Side chains at the interface between a minibinder and an Aspergillus ribotoxin

The target was a protein of the ribonuclease/ribotoxin family from Aspergillus, possibly a single domain of it, and the binder was a helical miniprotein of 71 residues.

Target sequence: MRVSIKSLFVAFLALSSVACHPIAKSPMQQNAEIIDISERDLDARARIRPVNCGGQRFDGSDINGARRQAWAVHEAKARNSYGYNKYPEWYENHEKLFVSTSDLYEYPLTSGGVYSGKGDAGVGHYRVVVNEHNKYMGAMYHPTGLDNRFKLCDVE

Starting binder sequence: QSMYEIYKRQYKEAKKAFAKLEKAMAKFKKQNPGKSDDDPQLQAYYKQRYLQKELLHKLHKLIRKYKALLQ

Backbone model:
């Protein structure tokens, strides 16, 4: 007797997507850099220059907090922890804002706090962009009136 | 037809499917504003969205690969 169509469909889709991944895990799930994060690495990341995104300022701690949380959420999803929104998410770079040979990912950027990865309320219009090696690449935002397009934030 | 053109066509079809999924998710959220991200149906939407985004990602890489080989 077959499993229910809904159960088979979900499992079949998951198996198909895993079959498209060479190691059965996304590239972000294999980041060994987290094991060796040191206080010196955290201090170096704190030197991230502030940005201005259409009048909204974010300092280096806002940016680094978002980058670290993006990675933490990525790891949580890799362990099948649930309750998260769609972020971090692959950024196609259609607007050609970044010059990178590595894959890019976007995560909500907030001022004076860190978007947890849950809910719609804290998503806003601002994003940190990180690569598949957890390197900060820059910040971008949705200008008013162009809901699906990104513009690069100005570095101070 | 070239592999570049084949993957471009597949990408267009995957983008259409992704847009339909995004509209379905938006409709679900609008009709269920009290549901948190812990909701099983919303999580199923996010998982399916992730899988479709990974497909678009792979097709994008193949398109770039075969575009470069035309030169």
């Amino acid at each position: 007797m077959r499993v229910s169509i809904k159960s088979l469909f979900v499992a079949f889709l998951a198996l198909s997507s895993v079959a498209c991944h060479p190691i059965a895990k996304s590239p972000m799930q294999q980041n060994a850099e987290i094991i060796d994060i040191s206080e010196r690495d955290l201090d170096a990341r704190a030197r991230i220059r502030p940005v201005n995104c259409g009048g909204q300022r974010f300092d280096g701690s806002d940016i680094n907090g978002a980058r670290r949380q993006a990675w933490a959420v990525h790891e949580a999803k890799a362990r099948n922890s649930y309750g998260y929104n769609k972020y971090p998410e692959w950024y196609e770079n259609h607007e050609k804002l970044f010059v990178s040979t590595s894959d890019l990912y976007e995560y909500p950027l907030t001022s004076g706090g860190v978007y947890s990865g849950k809910g719609d309320a804290g998503v806003g219009h601002y994003r940190v962009v990180v690569n598949e090696h957890n390197k900060y690449m820059g910040a971008m935002y949705h200008p008013t009136g162009l809901d699906n397009r990104f513009k690069l934030c100005d570095v101070e | 037809q070239s592999m570049y053109e084949i993957y471009k066509r597949q990408y267009k079809e995957a983008k259409k499917a992704f847009a339909k999924l995004e509209k379905a998710m938006a409709k679900f959220k609008k009709q269920n504003p009290g549901k948190s991200d812990d909701d099983p149906q919303l999580q199923a939407y996010y998982k399916q969205r992730y899988l479709q985004k990974e497909l678009l990602h792979k097709l994008h890489k193949l398109i770039r690969k075969y575009k470069a080989l035309l030169q």

The site on the target consisted mostly of loops and strands. It included a loop running from Y82 to K86, the strand residues E89, W90 and Y105, the acidic loop residues E92 and D103, and another loop from K118 to D120. The binder met this surface mainly with its second helix, helped by its first helix and the loop between them. Binding was never measured, and every structure and outcome described here was computed. Each mutant was built on and compared with the baseline, meaning the best design up to that point.

The mutation E22->L, in the binder's first helix, decreased predicted affinity. E22 had only grazed the target's K86, yet with leucine there the binder could not be placed reliably. A negative charge near that lysine may have been useful, but so faint a contact did not fully explain the result.

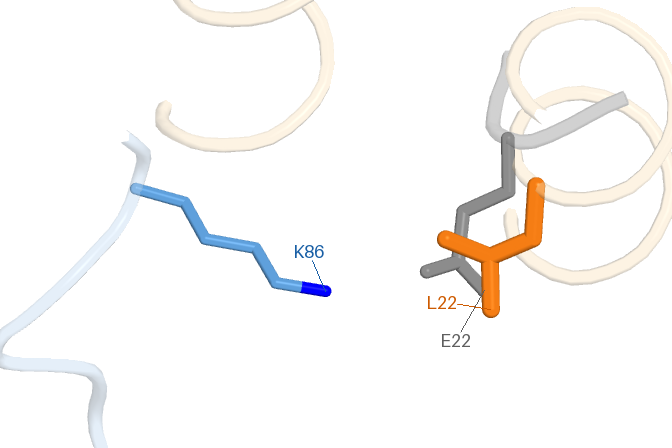
The binder's E22->L beside target K86, with the old side chain in gray, the new one in orange and the target residue in blue. These views use one predicted model apiece and draw its polar contacts as dashes; some don't hold up in repeat predictions, and the text doesn't count them.

Pairing R49->M with E54->W in the second helix decreased predicted affinity sharply. R49 had formed a salt bridge with the target's E89 and rested against its K86 despite their like charges, while E54 had no lasting contact. Methionine removed the charge needed for the bridge, and tryptophan added considerable bulk. The mutant had no dependable binding geometry, and either mutation could have been responsible.

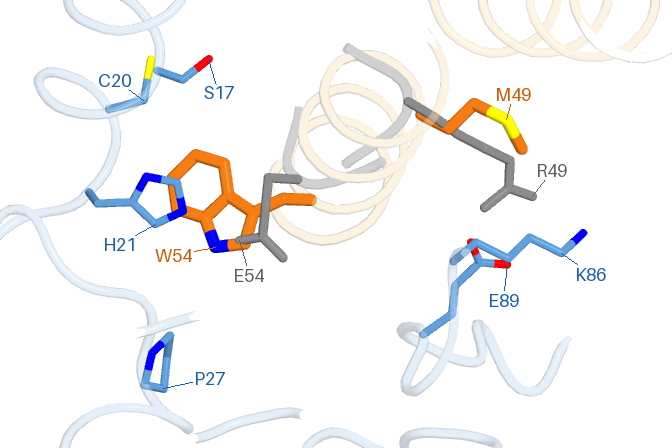
R49->M and E54->W laid onto the baseline pose, with target residues including H21, K86 and E89.

With K53->S and E54->Q, also in the second helix, predicted affinity decreased. K53 had lain against the target's E89 and W90 and paired its charge with E89. Serine is too short and too neutral to do the same, which may explain why the modelled complex became uncertain, although the effect of E54->Q could not be separated out.

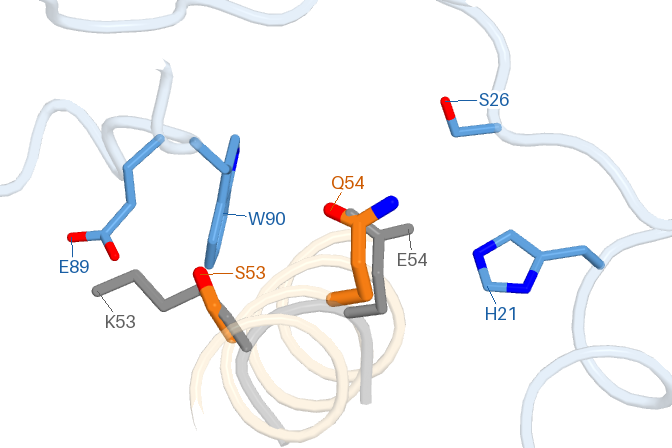
K53->S and E54Q's glutamine overlaid on the baseline pose, near target H21, S26, E89 and W90.

A large decrease in predicted affinity followed H57->Y. The histidine, one turn further along the helix, had packed against the target's W90 and D103 and hydrogen bonded to both. The tyrosine mutant found no convincing placement. Its larger ring, with a polar group in a different position, probably fitted this spot poorly.

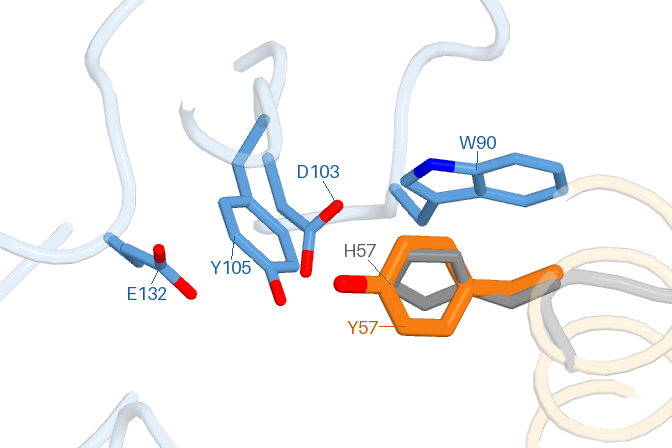
H57->Y superimposed on the baseline pose, among target W90, D103, Y105 and E132.

At the same position, H57->K increased predicted affinity. Lysine kept the packing against the target's W90 and D103, and exchanged the histidine's hydrogen bonds for a salt bridge with D103 and a hydrogen bond to Y105. The binder shifted, so that its R49 packed against target E89, its K53 came off W90 and its D37 neared the like-charged D120. A flexible chain with a positive tip seemed to suit this site better than either ring. This mutant became the baseline.

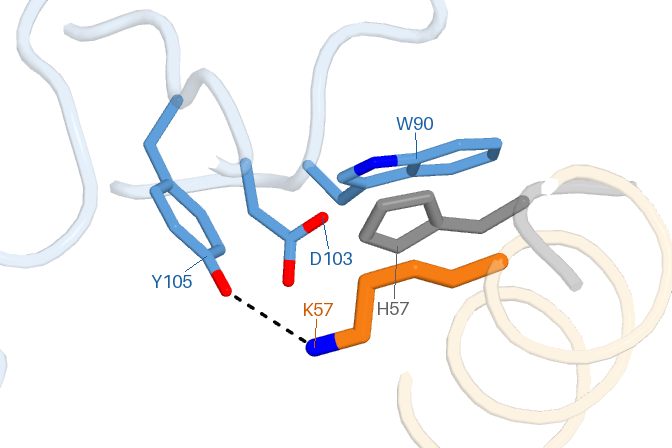
H57->K with target W90, D103 and Y105.

The double mutation K57->N and K61->E decreased predicted affinity greatly. Both lysines, a helical turn apart, had formed salt bridges with the target's D103. Asparagine is shorter and uncharged, and glutamate would be expected to repel that aspartate. No trustworthy pose emerged, which suggested that this end of the helix needed positive charge, without showing which mutation mattered more.

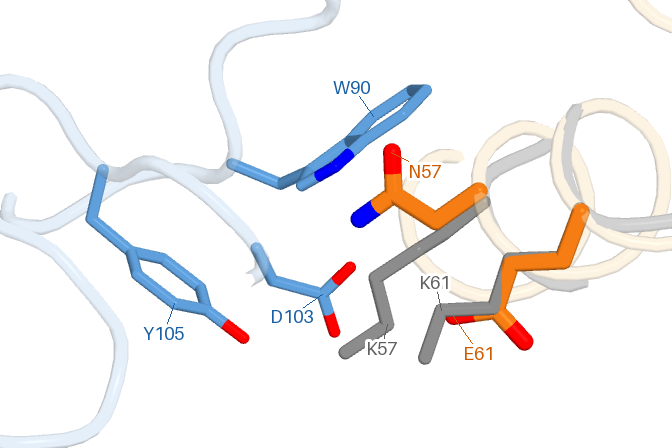
K57->N and K61->E laid onto the baseline pose, beside target W90, D103 and Y105.

In the first helix, Y11->F left predicted affinity about the same. Removing the hydroxyl cost a hydrogen bond to the target's E92, but the ring packed against that residue instead, and a shift in pose brought the binder's Q43 against target Y82. The hydrogen bond appeared to be dispensable, or else offset by the new packing. The baseline kept its tyrosine.

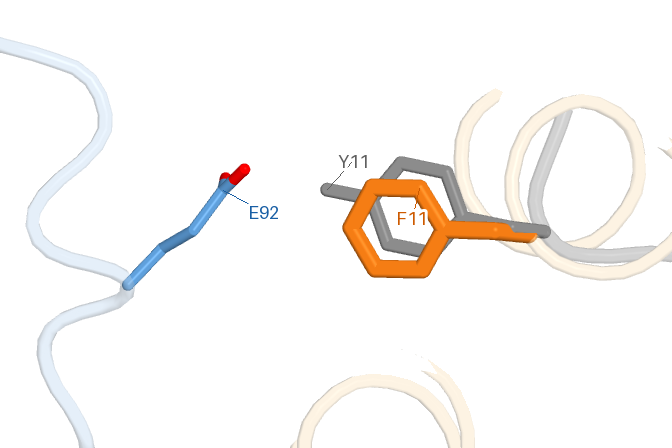
Y11->F next to target E92.

K61->R made no appreciable difference to predicted affinity. The binder moved, but arginine formed a salt bridge with the target's D103 just as lysine had. Either long, positive side chain apparently served here, and the baseline stayed as it was.

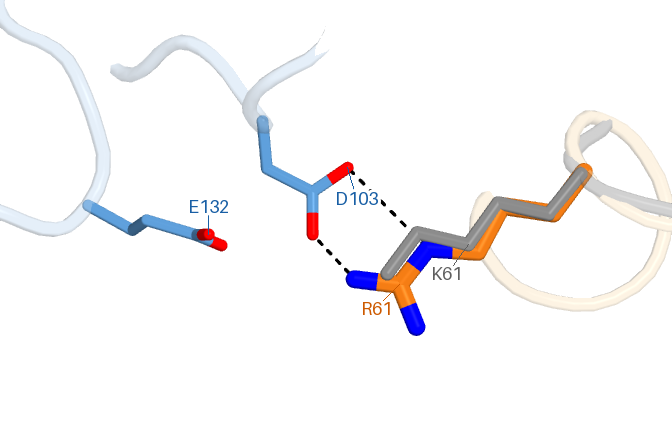
K61->R with target D103 and E132.

When L42->V was combined with K61->R, predicted affinity increased. Binder position 42, early in the second helix, had no persistent target contact as either leucine or valine, and R61 kept the bridge to target D103. In the shifted pose, the target's Y82 gained a hydrogen bond from the backbone of binder D38 and packing from Q43. Meanwhile, binder D37 left target G83, and K57 lost its bridge to D103. Since K61->R alone had been neutral, valine probably contributed, by itself or together with the arginine, perhaps by altering how the helix and adjoining loop sat. Both mutations were carried forward.

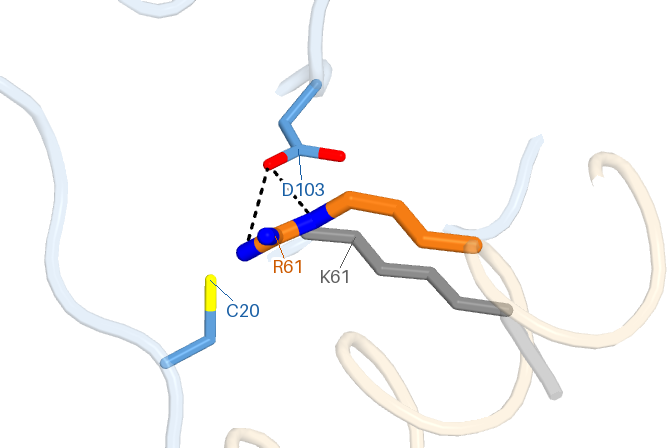
K61->R in the mutant that also carried L42->V, with target C20 and D103.

M25->F, in the first helix, brought an increase in predicted affinity. Neither side chain touched the target consistently, and although the pose shifted, the contacts did not explain the gain. One possibility was that the rigid aromatic ring improved packing within the binder. F25 joined V42, K57 and R61 in the baseline.

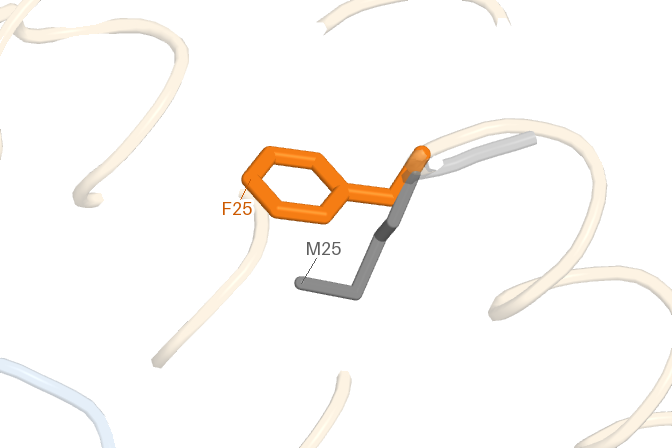
M25->F with the old binder laid onto the new pose and no target residue near enough to draw.

Predicted affinity decreased steeply with Y46->N. This second-helix tyrosine had stretched across the target's Y84, N85 and K86 and hydrogen bonded to N85. Asparagine can also form hydrogen bonds, but it has much less reach and surface. The binder no longer had a well-defined position, most likely because it had lost that broad contact with the loop.

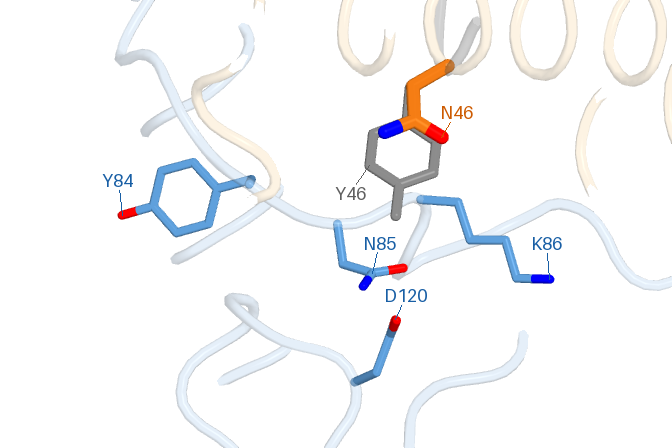
Y46->N overlaid on the baseline pose, with target Y84, N85, K86 and D120.

In the binder's loop, D37->L caused a large decrease in predicted affinity. D37 had nestled against the target's Y84 and N85, hydrogen bonding to N85 and to the backbone of G119. Leucine removed a negative charge close to target D120, but its side chain cannot form hydrogen bonds, and the docking became unreliable. Those polar contacts were apparently worth more than any relief from repulsion.

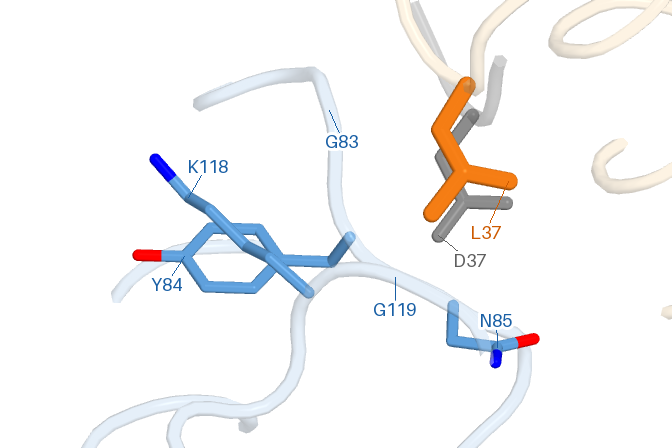
D37->L among target G83, Y84, N85, K118 and G119.

The Y46->H mutant showed a severe decrease in predicted affinity. Histidine retained an aromatic ring and the ability to hydrogen bond, yet it gave no reliable complex. Taken with the asparagine result, this suggested that spanning the target's Y84 to K86 and bonding to N85 depended on tyrosine's size and the position of its hydroxyl.

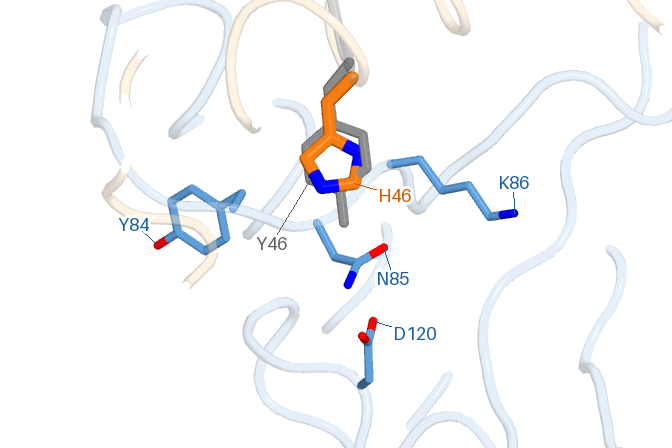
Y46->H superimposed on the baseline pose, with target Y84, N85, K86 and D120.

Together, R49->K and K53->Y decreased predicted affinity by a wide margin. Both original residues had packed against the target's E89 and formed salt bridges with it, and in this baseline K53 also hydrogen bonded to the backbone of target W90. Lysine preserved the charge at 49 with less reach, while tyrosine put a neutral ring at 53. The binder's placement became doubtful, plausibly through a poorer match to E89, but neither mutation was tested alone.

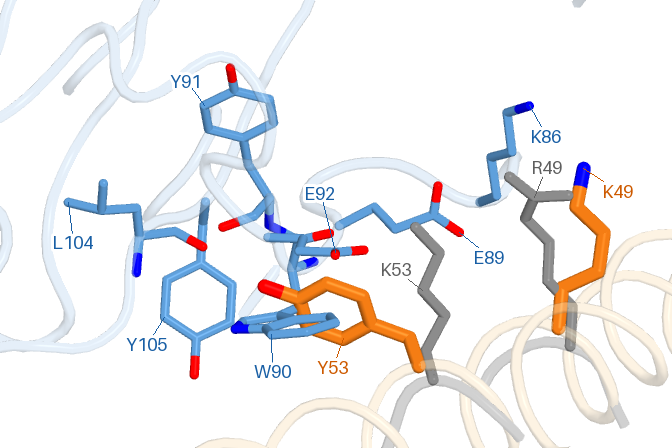
R49->K and K53->Y laid onto the baseline pose, with target residues including K86, E89, W90 and Y105.

For Q43->R, near the start of the second helix, predicted affinity decreased sharply. Glutamine had packed against the target's Y82 and G83 and hydrogen bonded to the backbone of Y84, whereas arginine kept only the G83 contact. As the binder moved, its D37 lost hold of target N85, and its K15 lost a salt bridge with E92. New contacts from binder K47 to target N80 and Y82, and from D37 to K118, did not compensate. Arginine was probably too long for this close approach to the backbone.

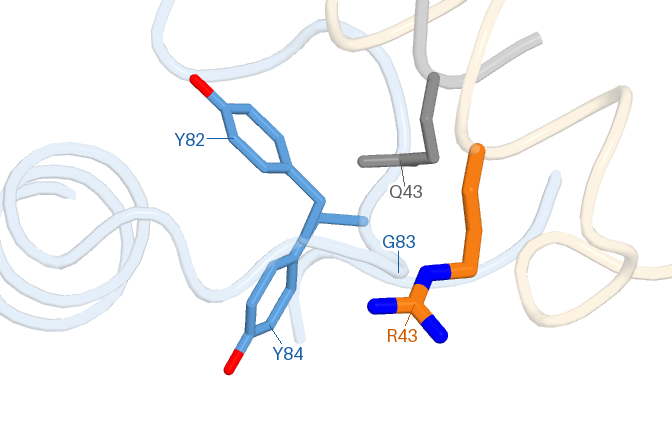
Q43->R beside target Y82, G83 and Y84.

K57->V produced a large decrease in predicted affinity. Valine still touched the target's W90 and D103 but could not hydrogen bond to Y105. The pose changed, and the distant binder residues D37 and D38 lost their hydrogen bonds to target N85 and Y82. Gains elsewhere, including a bridge from binder R64 to D103, fell short. Packing alone seemed insufficient at 57, where lysine's long reach and polar tip may have helped orient the whole helix.

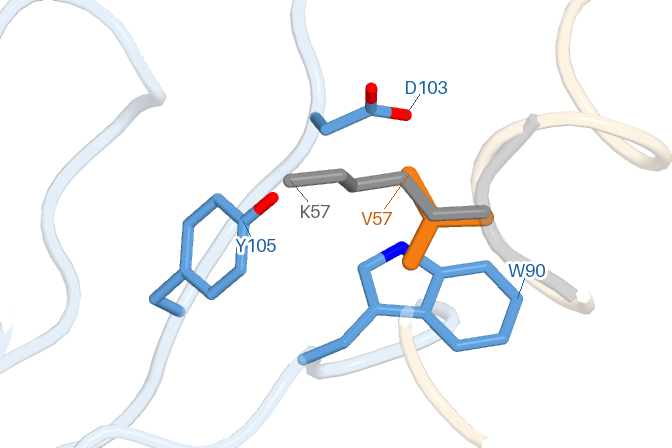
K57->V with the old binder laid onto the new pose, near target W90, D103 and Y105.

With R49->V, predicted affinity decreased. Valine stayed against the target's K86 and removed the like-charge encounter there, but it gave up both the packing and the salt bridge with E89. Binder D37 also lost its packing on target N85 as the pose shifted. Reaching E89 appeared to outweigh the cost of sitting beside a lysine.

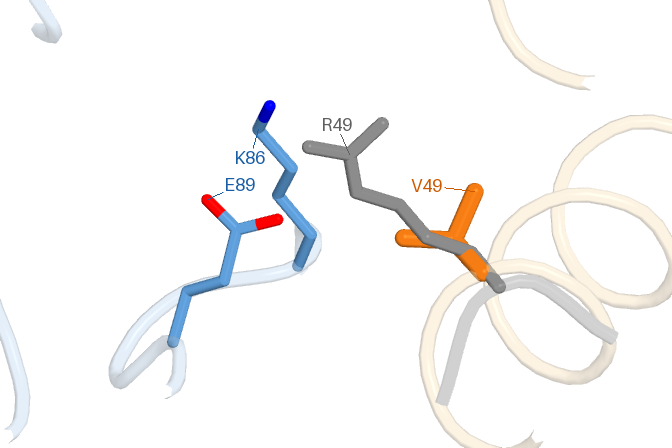
R49->V with target K86 and E89.

The loop mutation D38->N decreased predicted affinity. The backbone hydrogen bond to the target's Y82 survived, so the contacts offered no explanation. Aspartate's charge may have steadied the binder's loop or the start of the following helix, but that remained conjecture.

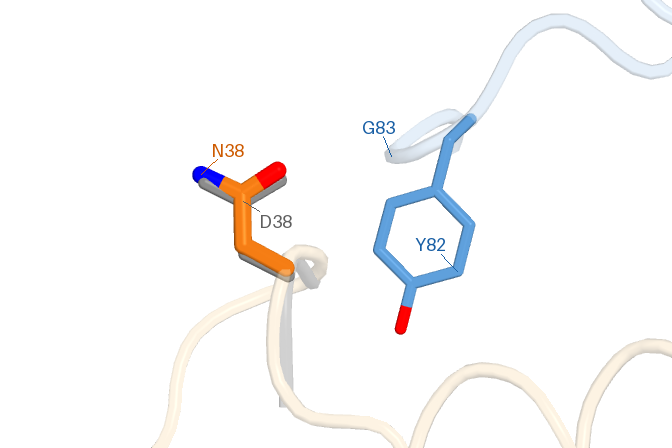
D38->N next to target Y82 and G83.

The best design overall carried M25->F, L42->V, H57->K and K61->R. Its predicted affinity was far higher than that of the starting binder, and its interface was modelled with confidence.

Final binder sequence: QSMYEIYKRQYKEAKKAFAKLEKAFAKFKKQNPGKSDDDPQVQAYYKQRYLQKELLKKLHRLIRKYKALLQ

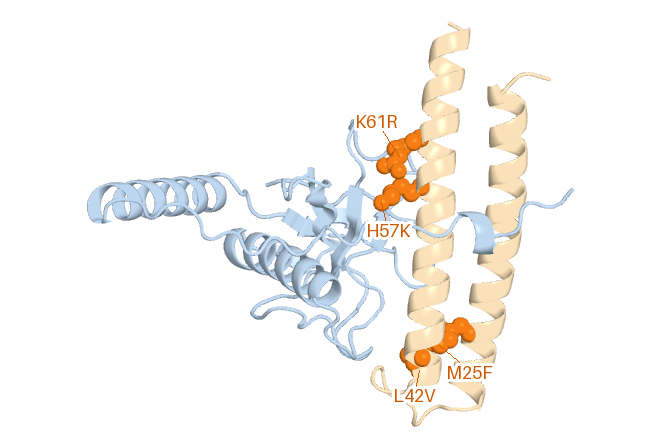
The whole final complex, with the target in pale blue, the binder in pale orange and the side chains that differ from the start as orange spheres.

The predictions favored a binder that fitted the target's Y82 to K86 loop closely. On the binder, that meant tyrosine at 46 to span the loop, glutamine at 43 to bond to its backbone, and aspartate at 37 to link target N85 and G119. Smaller residues at 46, arginine at 43 and leucine at 37 were all strongly disfavored.

Along the rest of the second helix, the predictions favored long, positive side chains: R49 and K53 facing target E89, K57 lying against W90 and D103 while reaching Y105, and arginine or lysine at 61 pairing with D103. The case against other residues at 53 and 61 rested on double mutants. Tyrosine and valine at 57 were choices to avoid, as was removing an apparent charge clash at 37 or 49 at the expense of polar contacts. Binder L56 and H60 added packing on target W90, L55 touched L8, and K15 and K29 bridged to E92 and D120, though none of these was varied.

Elsewhere in the binder, the predictions accepted tyrosine or phenylalanine at 11 and preferred keeping the acids at 22 and 38. They also favored phenylalanine at 25 and, alongside R61, valine at 42, although neither held a steady contact with the target.